# Shaping a minibinder for a Pseudoalteromonas DUF306 protein

The target, a DUF306 domain-containing protein from Pseudoalteromonas luteoviolacea: MKKFLTFILILFTSFYSFSSTDISLISGKWDCSVRIEEGSFSSYFKIIDSYNVESYKFTSEGSVALKYKSTSIFEFEFQSQGTFTVEGGVFKPIFTEVDVELVSGDMLESELNKFKNDLLNSKRSYKTLKINNKERTVLDLTDNSESTCLKI

The starting minibinder, 65 residues long: MLSVFQQPGFVERLEKELKEKGFSDEEIDKIVIYFMKKAVLNALAPNKEGEKEMLKELKEVLKKQ

Predicted structure:
Amino acid sequence: MKKFLTFILILFTSFYSFSSTDISLISGKWDCSVRIEEGSFSSYFKIIDSYNVESYKFTSEGSVALKYKSTSIFEFEFQSQGTFTVEGGVFKPIFTEVDVELVSGDMLESELNKFKNDLLNSKRSYKTLKINNKERTVLDLTDNSESTCLKI
Amino acid sequence: MLSVFQQPGFVERLEKELKEKGFSDEEIDKIVIYFMKKAVLNALAPNKEGEKEMLKELKEVLKKQ
Repeated sequence: MKKFLTFILILFTSFYSFSSTDISLISGKWDCSVRIEEGSFSSYFKIIDSYNVESYKFTSEGSVALKYKSTSIFEFEFQSQGTFTVEGGVFKPIFTEVDVELVSGDMLESELNKFKNDLLNSKRSYKTLKINNKERTVLDLTDNSESTCLKI
Repeated sequence: MLSVFQQPGFVERLEKELKEKGFSDEEIDKIVIYFMKKAVLNALAPNKEGEKEMLKELKEVLKKQ
């Protein structure tokens, strides 16, 4: 009898473990900035994301800078917004507005316009791997990359 | 499933291969910058057709001497 009750409790615990990502934890501002060093390249992605879990709207803004052999190749700024859904721990943003401005460097208007259009047309899905009041780690289901954001 | 352009050491391997094919240092820098600009943008806004085009362009560059 005791072993049977223990088995039932284990099943219910497993069910709860599959069922929830607390959307209230997503709310607010997150620093998703990352610096990548690869050989002679240095990339700095400055990214601040803000989520409104009552309206299911977000903003994402910041800058992208690329250096090669200590020379700045380009820097551009972006401001974007959209809506999101969260279902079964899967976060799906949809961009509705994207603005991009070259700050400096060698970037064609057509390259910036292509980036803007690619982002507006993107369909990305992220699986939440960890979330608490300090950090959020997600897996991009498109390319299996992980990223971590810090609560501001 | 990180793209070829995001693999560790890709830039160094590309520079080495281009040097072996007789490209000048100035030509190598221009080629590497071209592909890395596209790779950075594609990392932020993935486009599978764009990735295929980048791979095709890379193969064409490596066929030239």

The site is a largely hydrophobic surface formed by target strand residues, including F41, F45, L66, Y68 and F76, and by F115 and L119 on a target helix. Charged target residues K69, E111, D118 and R124 also take part. The binder lays helix 2 across this surface, with helix 1 near target F41 and the loop after helix 2 near target D118.

All structures and outcomes here are computed, so experiments could tell a different story. Each mutant is built on the running best, initially the starting design, and compared with it. Replacements always refer to the binder.

## The flanking helices

What does V4I do in helix 1? Predicted affinity stays about the same, and valine is kept. Neither side chain holds a steady contact with the target, so the added carbon appears to have nothing to engage.

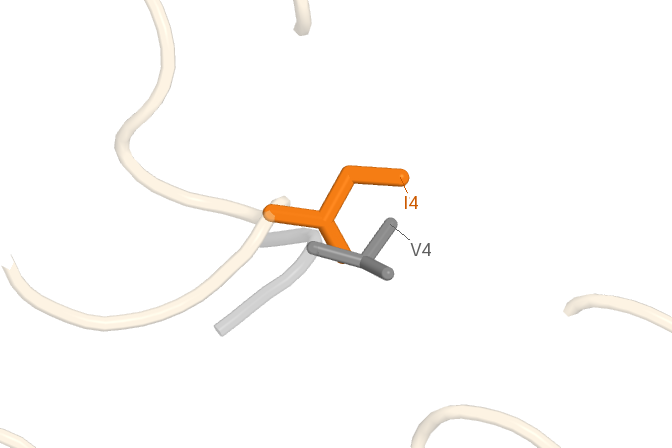
V4I, with the old side chain gray and the new one orange; target residues, blue in the close-ups, are too distant to be drawn here. In every panel, a dashed line is a polar contact in that particular model; a bond that most other predictions lack is treated as absent in the text.

How does A39L/G50S fare? It ranks better and becomes the running best. Binder position 39, in helix 2, has no lasting target contact before or after. In helix 3, serine supplies a hydroxyl that glycine lacks, and binder S50 forms a hydrogen bond to target K114. Elsewhere, binder I33 gains contact with target F41 while binder L44 loses target V64. The new bond is a plausible cause, although this mutant cannot separate the two replacements.

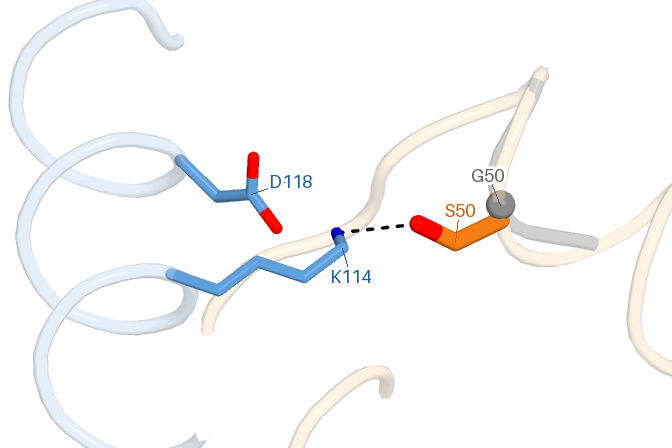
G50S beside target K114 and D118.

## Helix 2 and the loop that follows

Does M36I, in the middle of helix 2, make a difference? It is predicted to be harmless but no help, so methionine stays. Isoleucine keeps the contact with target F41 and adds target L66 and Y68. Other contacts come and go, including a lost one between binder V32 and target F41, and the gains and losses may simply cancel.

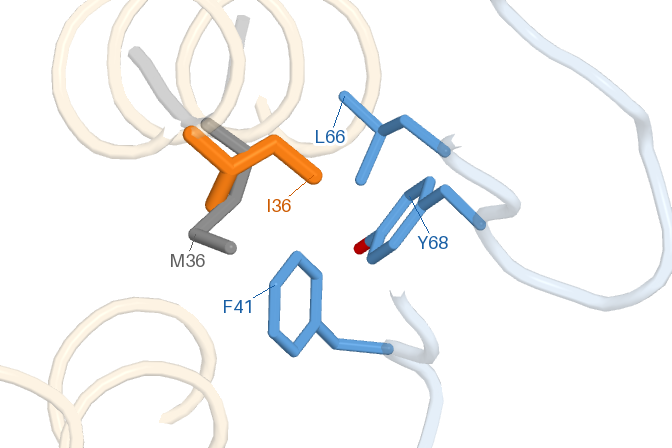
M36I with target F41, L66 and Y68.

What happens with A45P, just past the end of helix 2? The replacement is computed to be unfavorable and is dropped. Alanine rests against target F115, D118 and L119, whereas proline meets target L119, S122 and R124. Next door, binder L44 loses target F115 and its backbone hydrogen bond to target R124, although binder P46 gains such a bond. The rigid ring probably reshapes the turn and unseats the helix end.

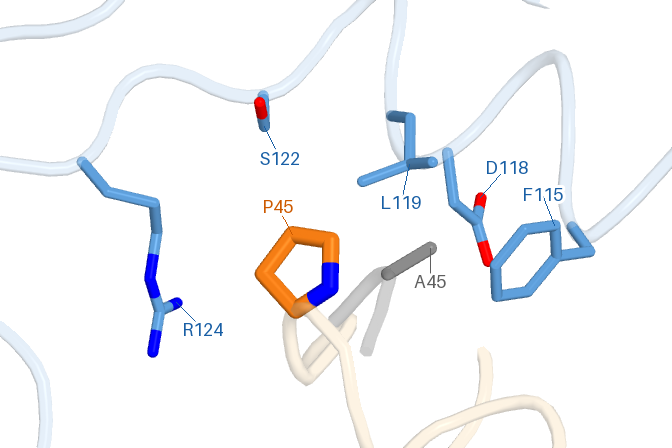
A45P among target F115, D118, L119, S122 and R124.

How does the hydrophobic surface respond to V40L? The ranking hardly moves, and valine remains. Leucine adds target V64 to the existing contacts with target F45 and L66, while binder K37 loses target I73. This part of helix 2 seems to accommodate either aliphatic side chain.

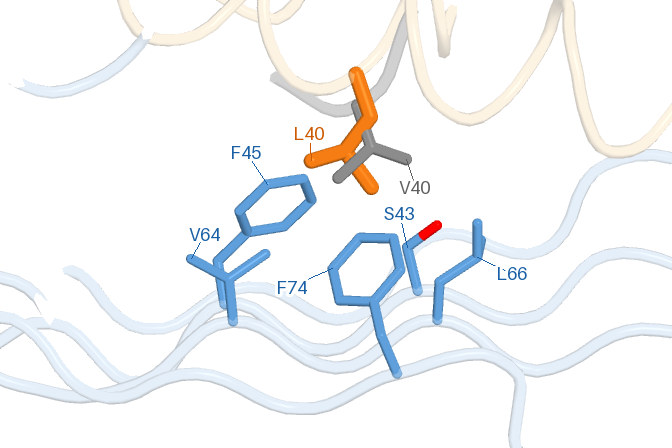
V40L with target F45, V64 and L66.

## Helix 1 and its partners on helix 2

What comes of changing charges with E12N/K48E? The pair is expected to leave affinity much as it is and is not carried forward. Binder position 12 goes from lying against target G39 to only brushing target E38 and G39. Binder position 48, in helix 3, gives up a marginal contact with target T142. Neither original residue forms a salt bridge with the target, which may explain the indifference.

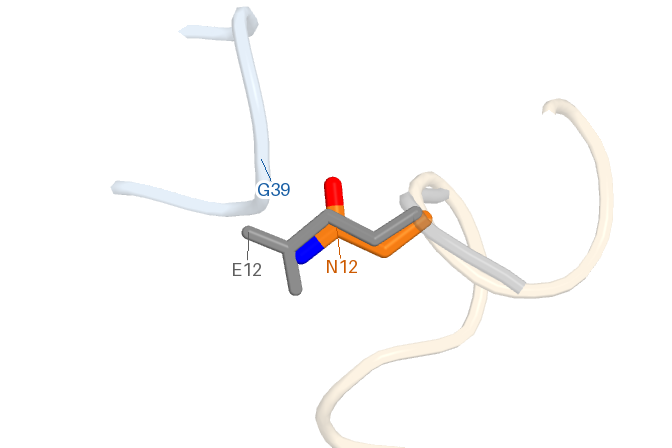
E12N next to target G39.

What is the effect of P8Y/L44G? Predicted affinity decreases sharply, and the mutant is discarded. Binder position 8 only grazes target E38 with either side chain. Binder L44, however, sits against target F45 and F115 and makes a backbone hydrogen bond to target R124, and glycine keeps none of these. Removing the side chain and loosening the end of helix 2 is the likelier cause, though P8Y may contribute.

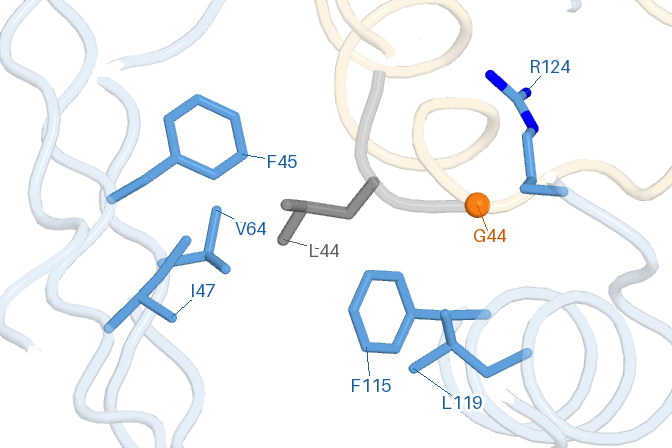
L44G with target F45, V64, F115 and R124.

And F10N, in helix 1? It ranks worse, so phenylalanine stays. The backbone hydrogen bond from this position to target E38 disappears, as does the distant bond between binder S50 and target K114. Since binder F10 meets the target through its backbone, the effect may be indirect, with the ring perhaps supporting the binder's own fold.

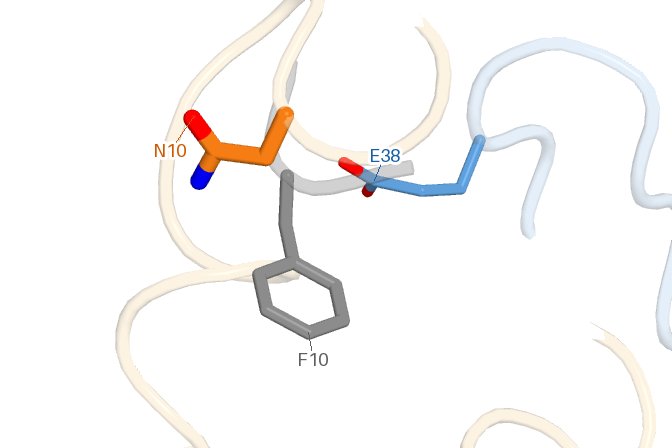
F10N near target E38.

Where does Q7I lead? It is expected to enhance affinity and joins A39L/G50S in the running best. Glutamine only skims target E38, whereas isoleucine settles against target F41, a natural match of aliphatic side chain and aromatic ring. The start of the binder also engages, with its S3 meeting target D143 and its V4 meeting target I36 and F45. Backbone hydrogen bonds from binder G9 and F10 to target E38 are lost, suggesting that the new hydrophobic seating is worth more than those bonds.

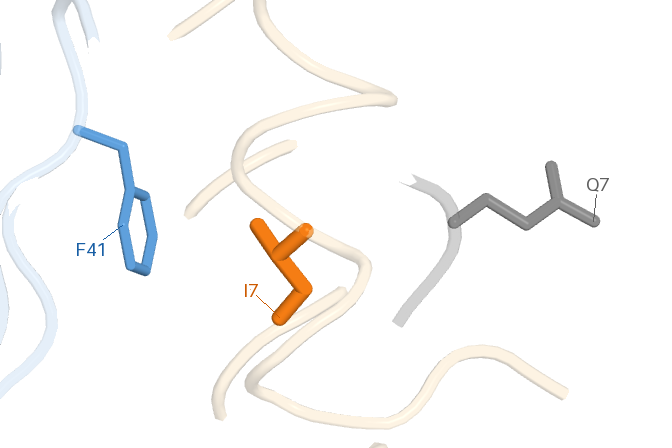
Q7I with target F41, the old binder laid onto the new pose.

How does I7M/M36K compare? It is predicted to be harmful and is set aside. Methionine at binder position 7 leaves target F41 and scarcely reaches target E38. Lysine at binder position 36 forms a salt bridge with target E38 and keeps target F41 and L66, but loses target Y68. The pose shifts, and binder F5 parts from target V34 and I36. Either replacement could be responsible, and the added salt bridge is not enough to rescue the pair.

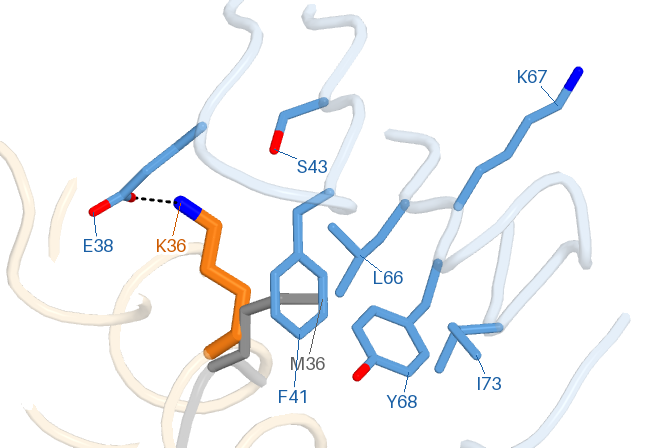
M36K with target E38, F41, L66 and Y68.

What about M1Q/L44I? This mutant ranks far worse and is not kept. The binder's first residue trades its contact with target T142 for faint ones nearby. Isoleucine at binder position 44 still meets target F45, V64 and F115, but the backbone hydrogen bond to target R124 is gone, and binder V4 and F5 lose some contacts too. Branching close to the backbone may distort the end of helix 2, although the effect of M1Q cannot be separated out.

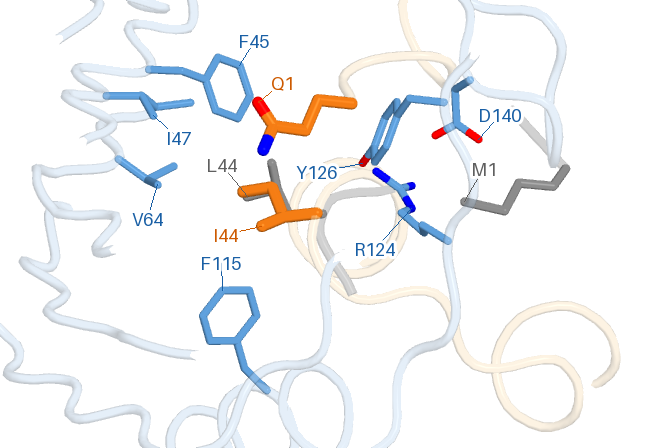
L44I and M1Q with target F45, V64, F115, R124 and Y126.

## Around target F115

Does shortening a helix 2 side chain with L41A matter? It is computed to be roughly neutral, and leucine is retained. Leucine contacts target F76, M107 and F115, while alanine keeps only a faint touch on target F115. The contacts do not explain why this loss costs so little.

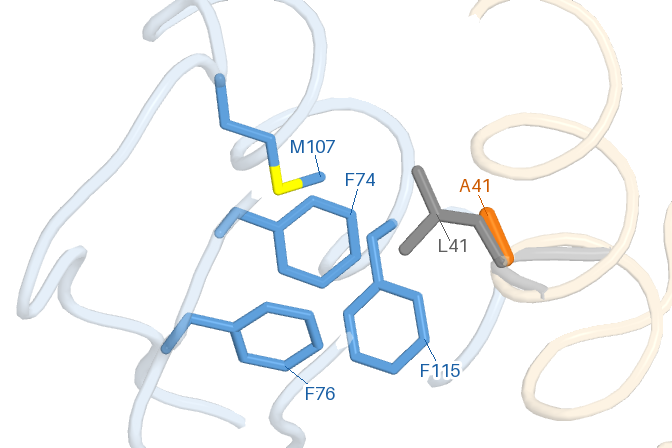
L41A with target F74, F76, M107 and F115.

What does A45I do in the loop? It is expected to reduce affinity, so alanine stays. Isoleucine meets the same target residues, F115, D118 and L119, but binder A43 loses its backbone hydrogen bond to target R124. Farther away, binder S3 and F5 lose target D143 and S145, respectively. Together with A45P, this suggests that the loop sits best with a small residue here.

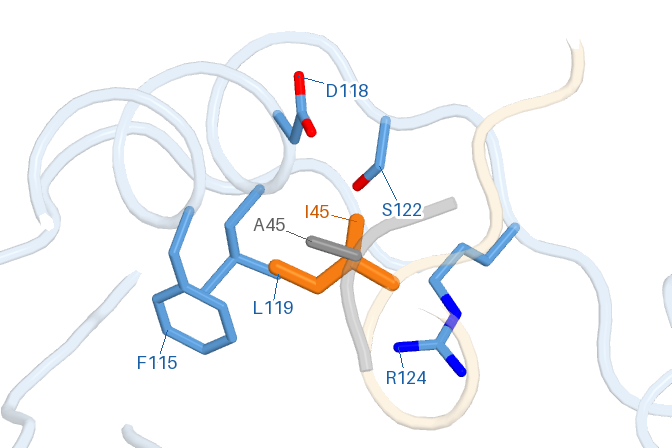
A45I with target F115, D118, L119 and R124.

How is the polar replacement L44Q received? Predicted affinity is essentially unchanged, and the running best keeps leucine. Glutamine loses target V64 but preserves the contacts with target F45 and F115 and the backbone hydrogen bond to target R124. The mutants carrying glycine or isoleucine here both lack that bond, so a shape that preserves the backbone geometry may matter more than hydrophobicity alone.

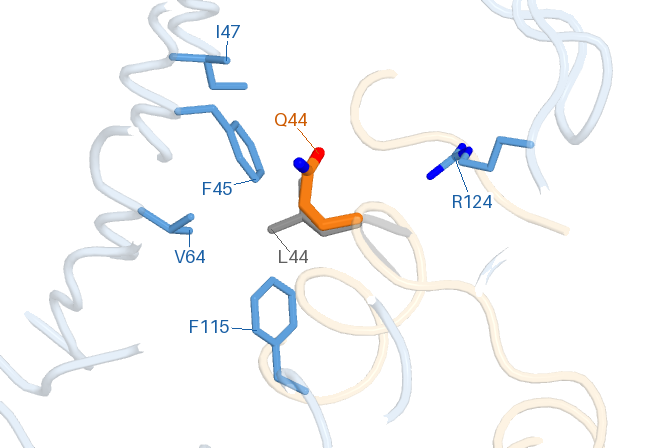
L44Q with target F45, V64, F115 and R124.

## The edges of the interface

What follows from F5M/V11T in helix 1? The pair is computed to be unfavorable and is rejected. Methionine keeps target I36 and gains target F45, but loses the ring's contacts with target V34 and S145. Threonine contacts target F41 and hydrogen-bonds to target E38, as do the backbones of binder G9 and F10. Meanwhile, binder V4 and I7 lose their hydrophobic partners. Helix 1 seems to exchange nonpolar seating for polar bonds, though neither replacement can be singled out.

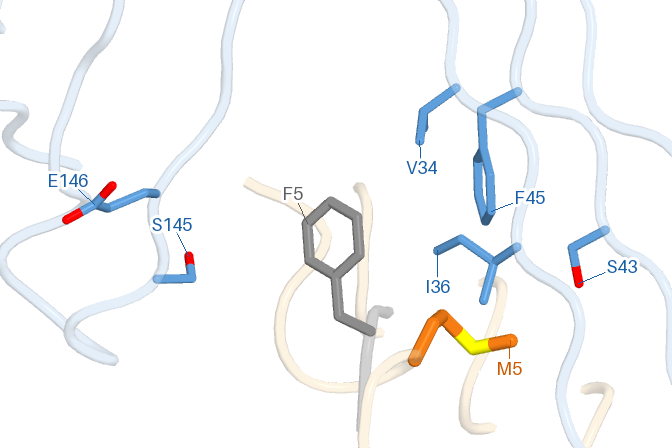
F5M with target V34, I36, F45 and S145.

Does E15M/S50N shift the balance? It ranks about level with the running best, which stands. Binder position 15 loses its hydrogen bonds to target S40 and Y68 and simply rests against target S40. Asparagine at binder position 50 keeps a hydrogen bond to target K114 and adds one to target D118. The two effects may offset each other, or both may be small.

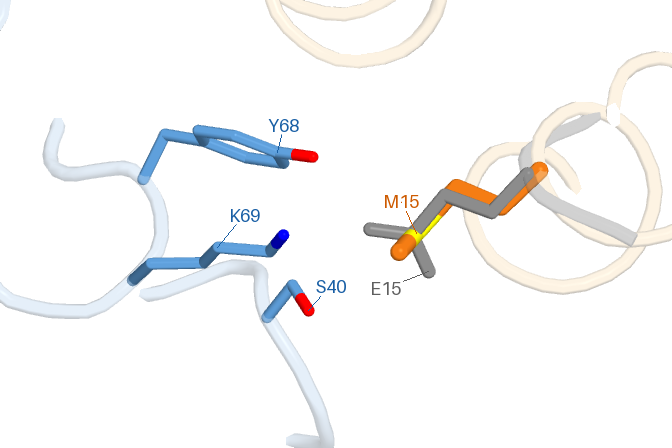
E15M with target S40, Y68 and K69.

What happens when L39A restores the original alanine? The reversal is predicted to be harmless, with no gain, so leucine stays. Neither residue makes steady contact with the target. This points to G50S as the useful half of A39L/G50S, with the caveat that Q7I is now present too.

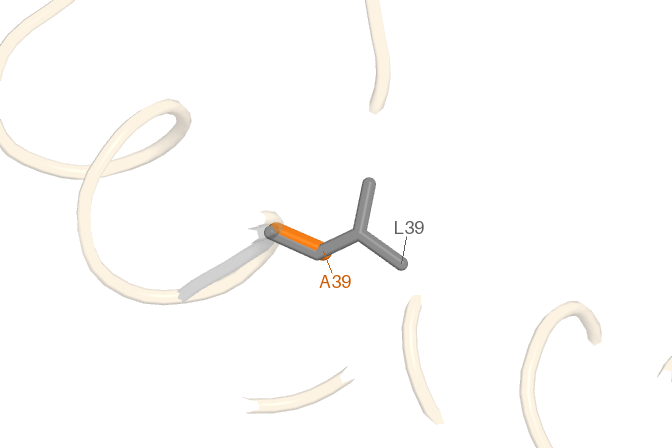
L39A, with no target residue near enough to be drawn.

How does P8K/S50A turn out? Predicted affinity decreases greatly, and the running best is unchanged. Proline lies against target E38 and F41, whereas lysine only brushes target E38. Alanine has no hydroxyl with which to bond to target K114. Binder V4, F5 and E15 also lose contacts with target F45, V34 and S40, respectively. Both flanking helices are affected, so the cost cannot be assigned to one replacement.

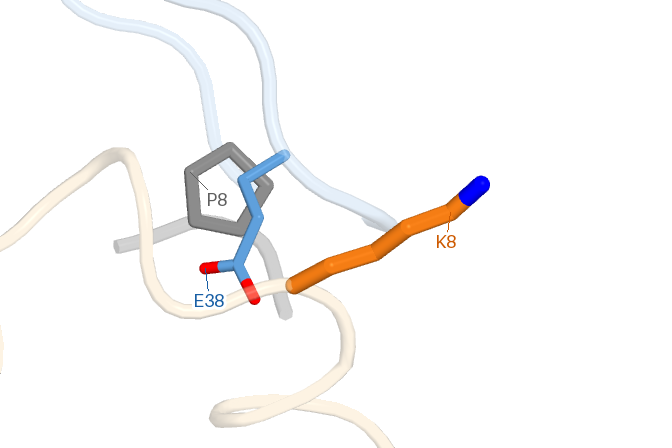
P8K near target E38, the old binder laid onto the new pose.

## The whole interface

The best design overall carries Q7I/A39L/G50S. It ranks far better than the start, and its interface is predicted with confidence.

Its sequence: MLSVFQIPGFVERLEKELKEKGFSDEEIDKIVIYFMKKLVLNALAPNKESEKEMLKELKEVLKKQ

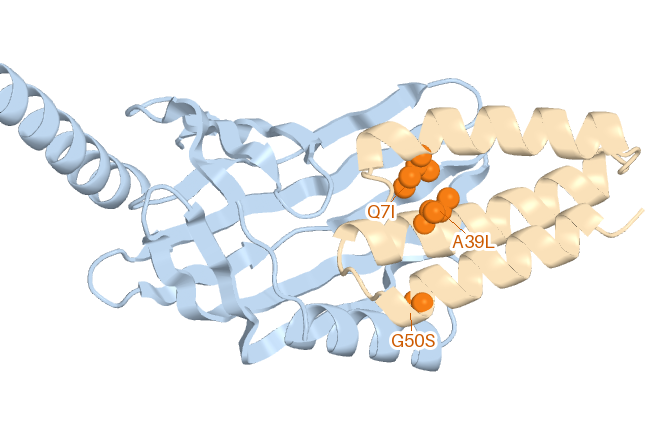
The final complex, with the target pale blue, the binder pale orange and the side chains that differ from the start as orange spheres.

The predictions favor a largely hydrophobic helix 2 across the center of the site. Binder M36 and V40 cover target F41, F45 and L66, and tolerate isoleucine and leucine, respectively, while binder L41 can shrink to alanine. Binder D29 and K37 form salt bridges with target K69 and E111, though no mutant tests them directly.

At the end of that helix, the predictions favor leucine or glutamine at binder position 44, reaching target F45 and F115 while the backbone bonds to target R124, followed by a small alanine at position 45. On one flank, they favor a hydrogen-bonding side chain such as serine at binder position 50, facing target K114. On the other, they favor isoleucine at binder position 7 against target F41, with binder V4, F5 and P8 seated alongside and binder F10 retained.

The predictions argue against proline or isoleucine at binder position 45 and asparagine at position 10. Glycine or isoleucine at binder position 44, lysine at 8 or 36, and alanine at 50 are also suspect, though each appears only in a paired mutant. More broadly, they disfavor gaining polar bonds to target E38 at the price of the hydrophobic contacts of helix 1.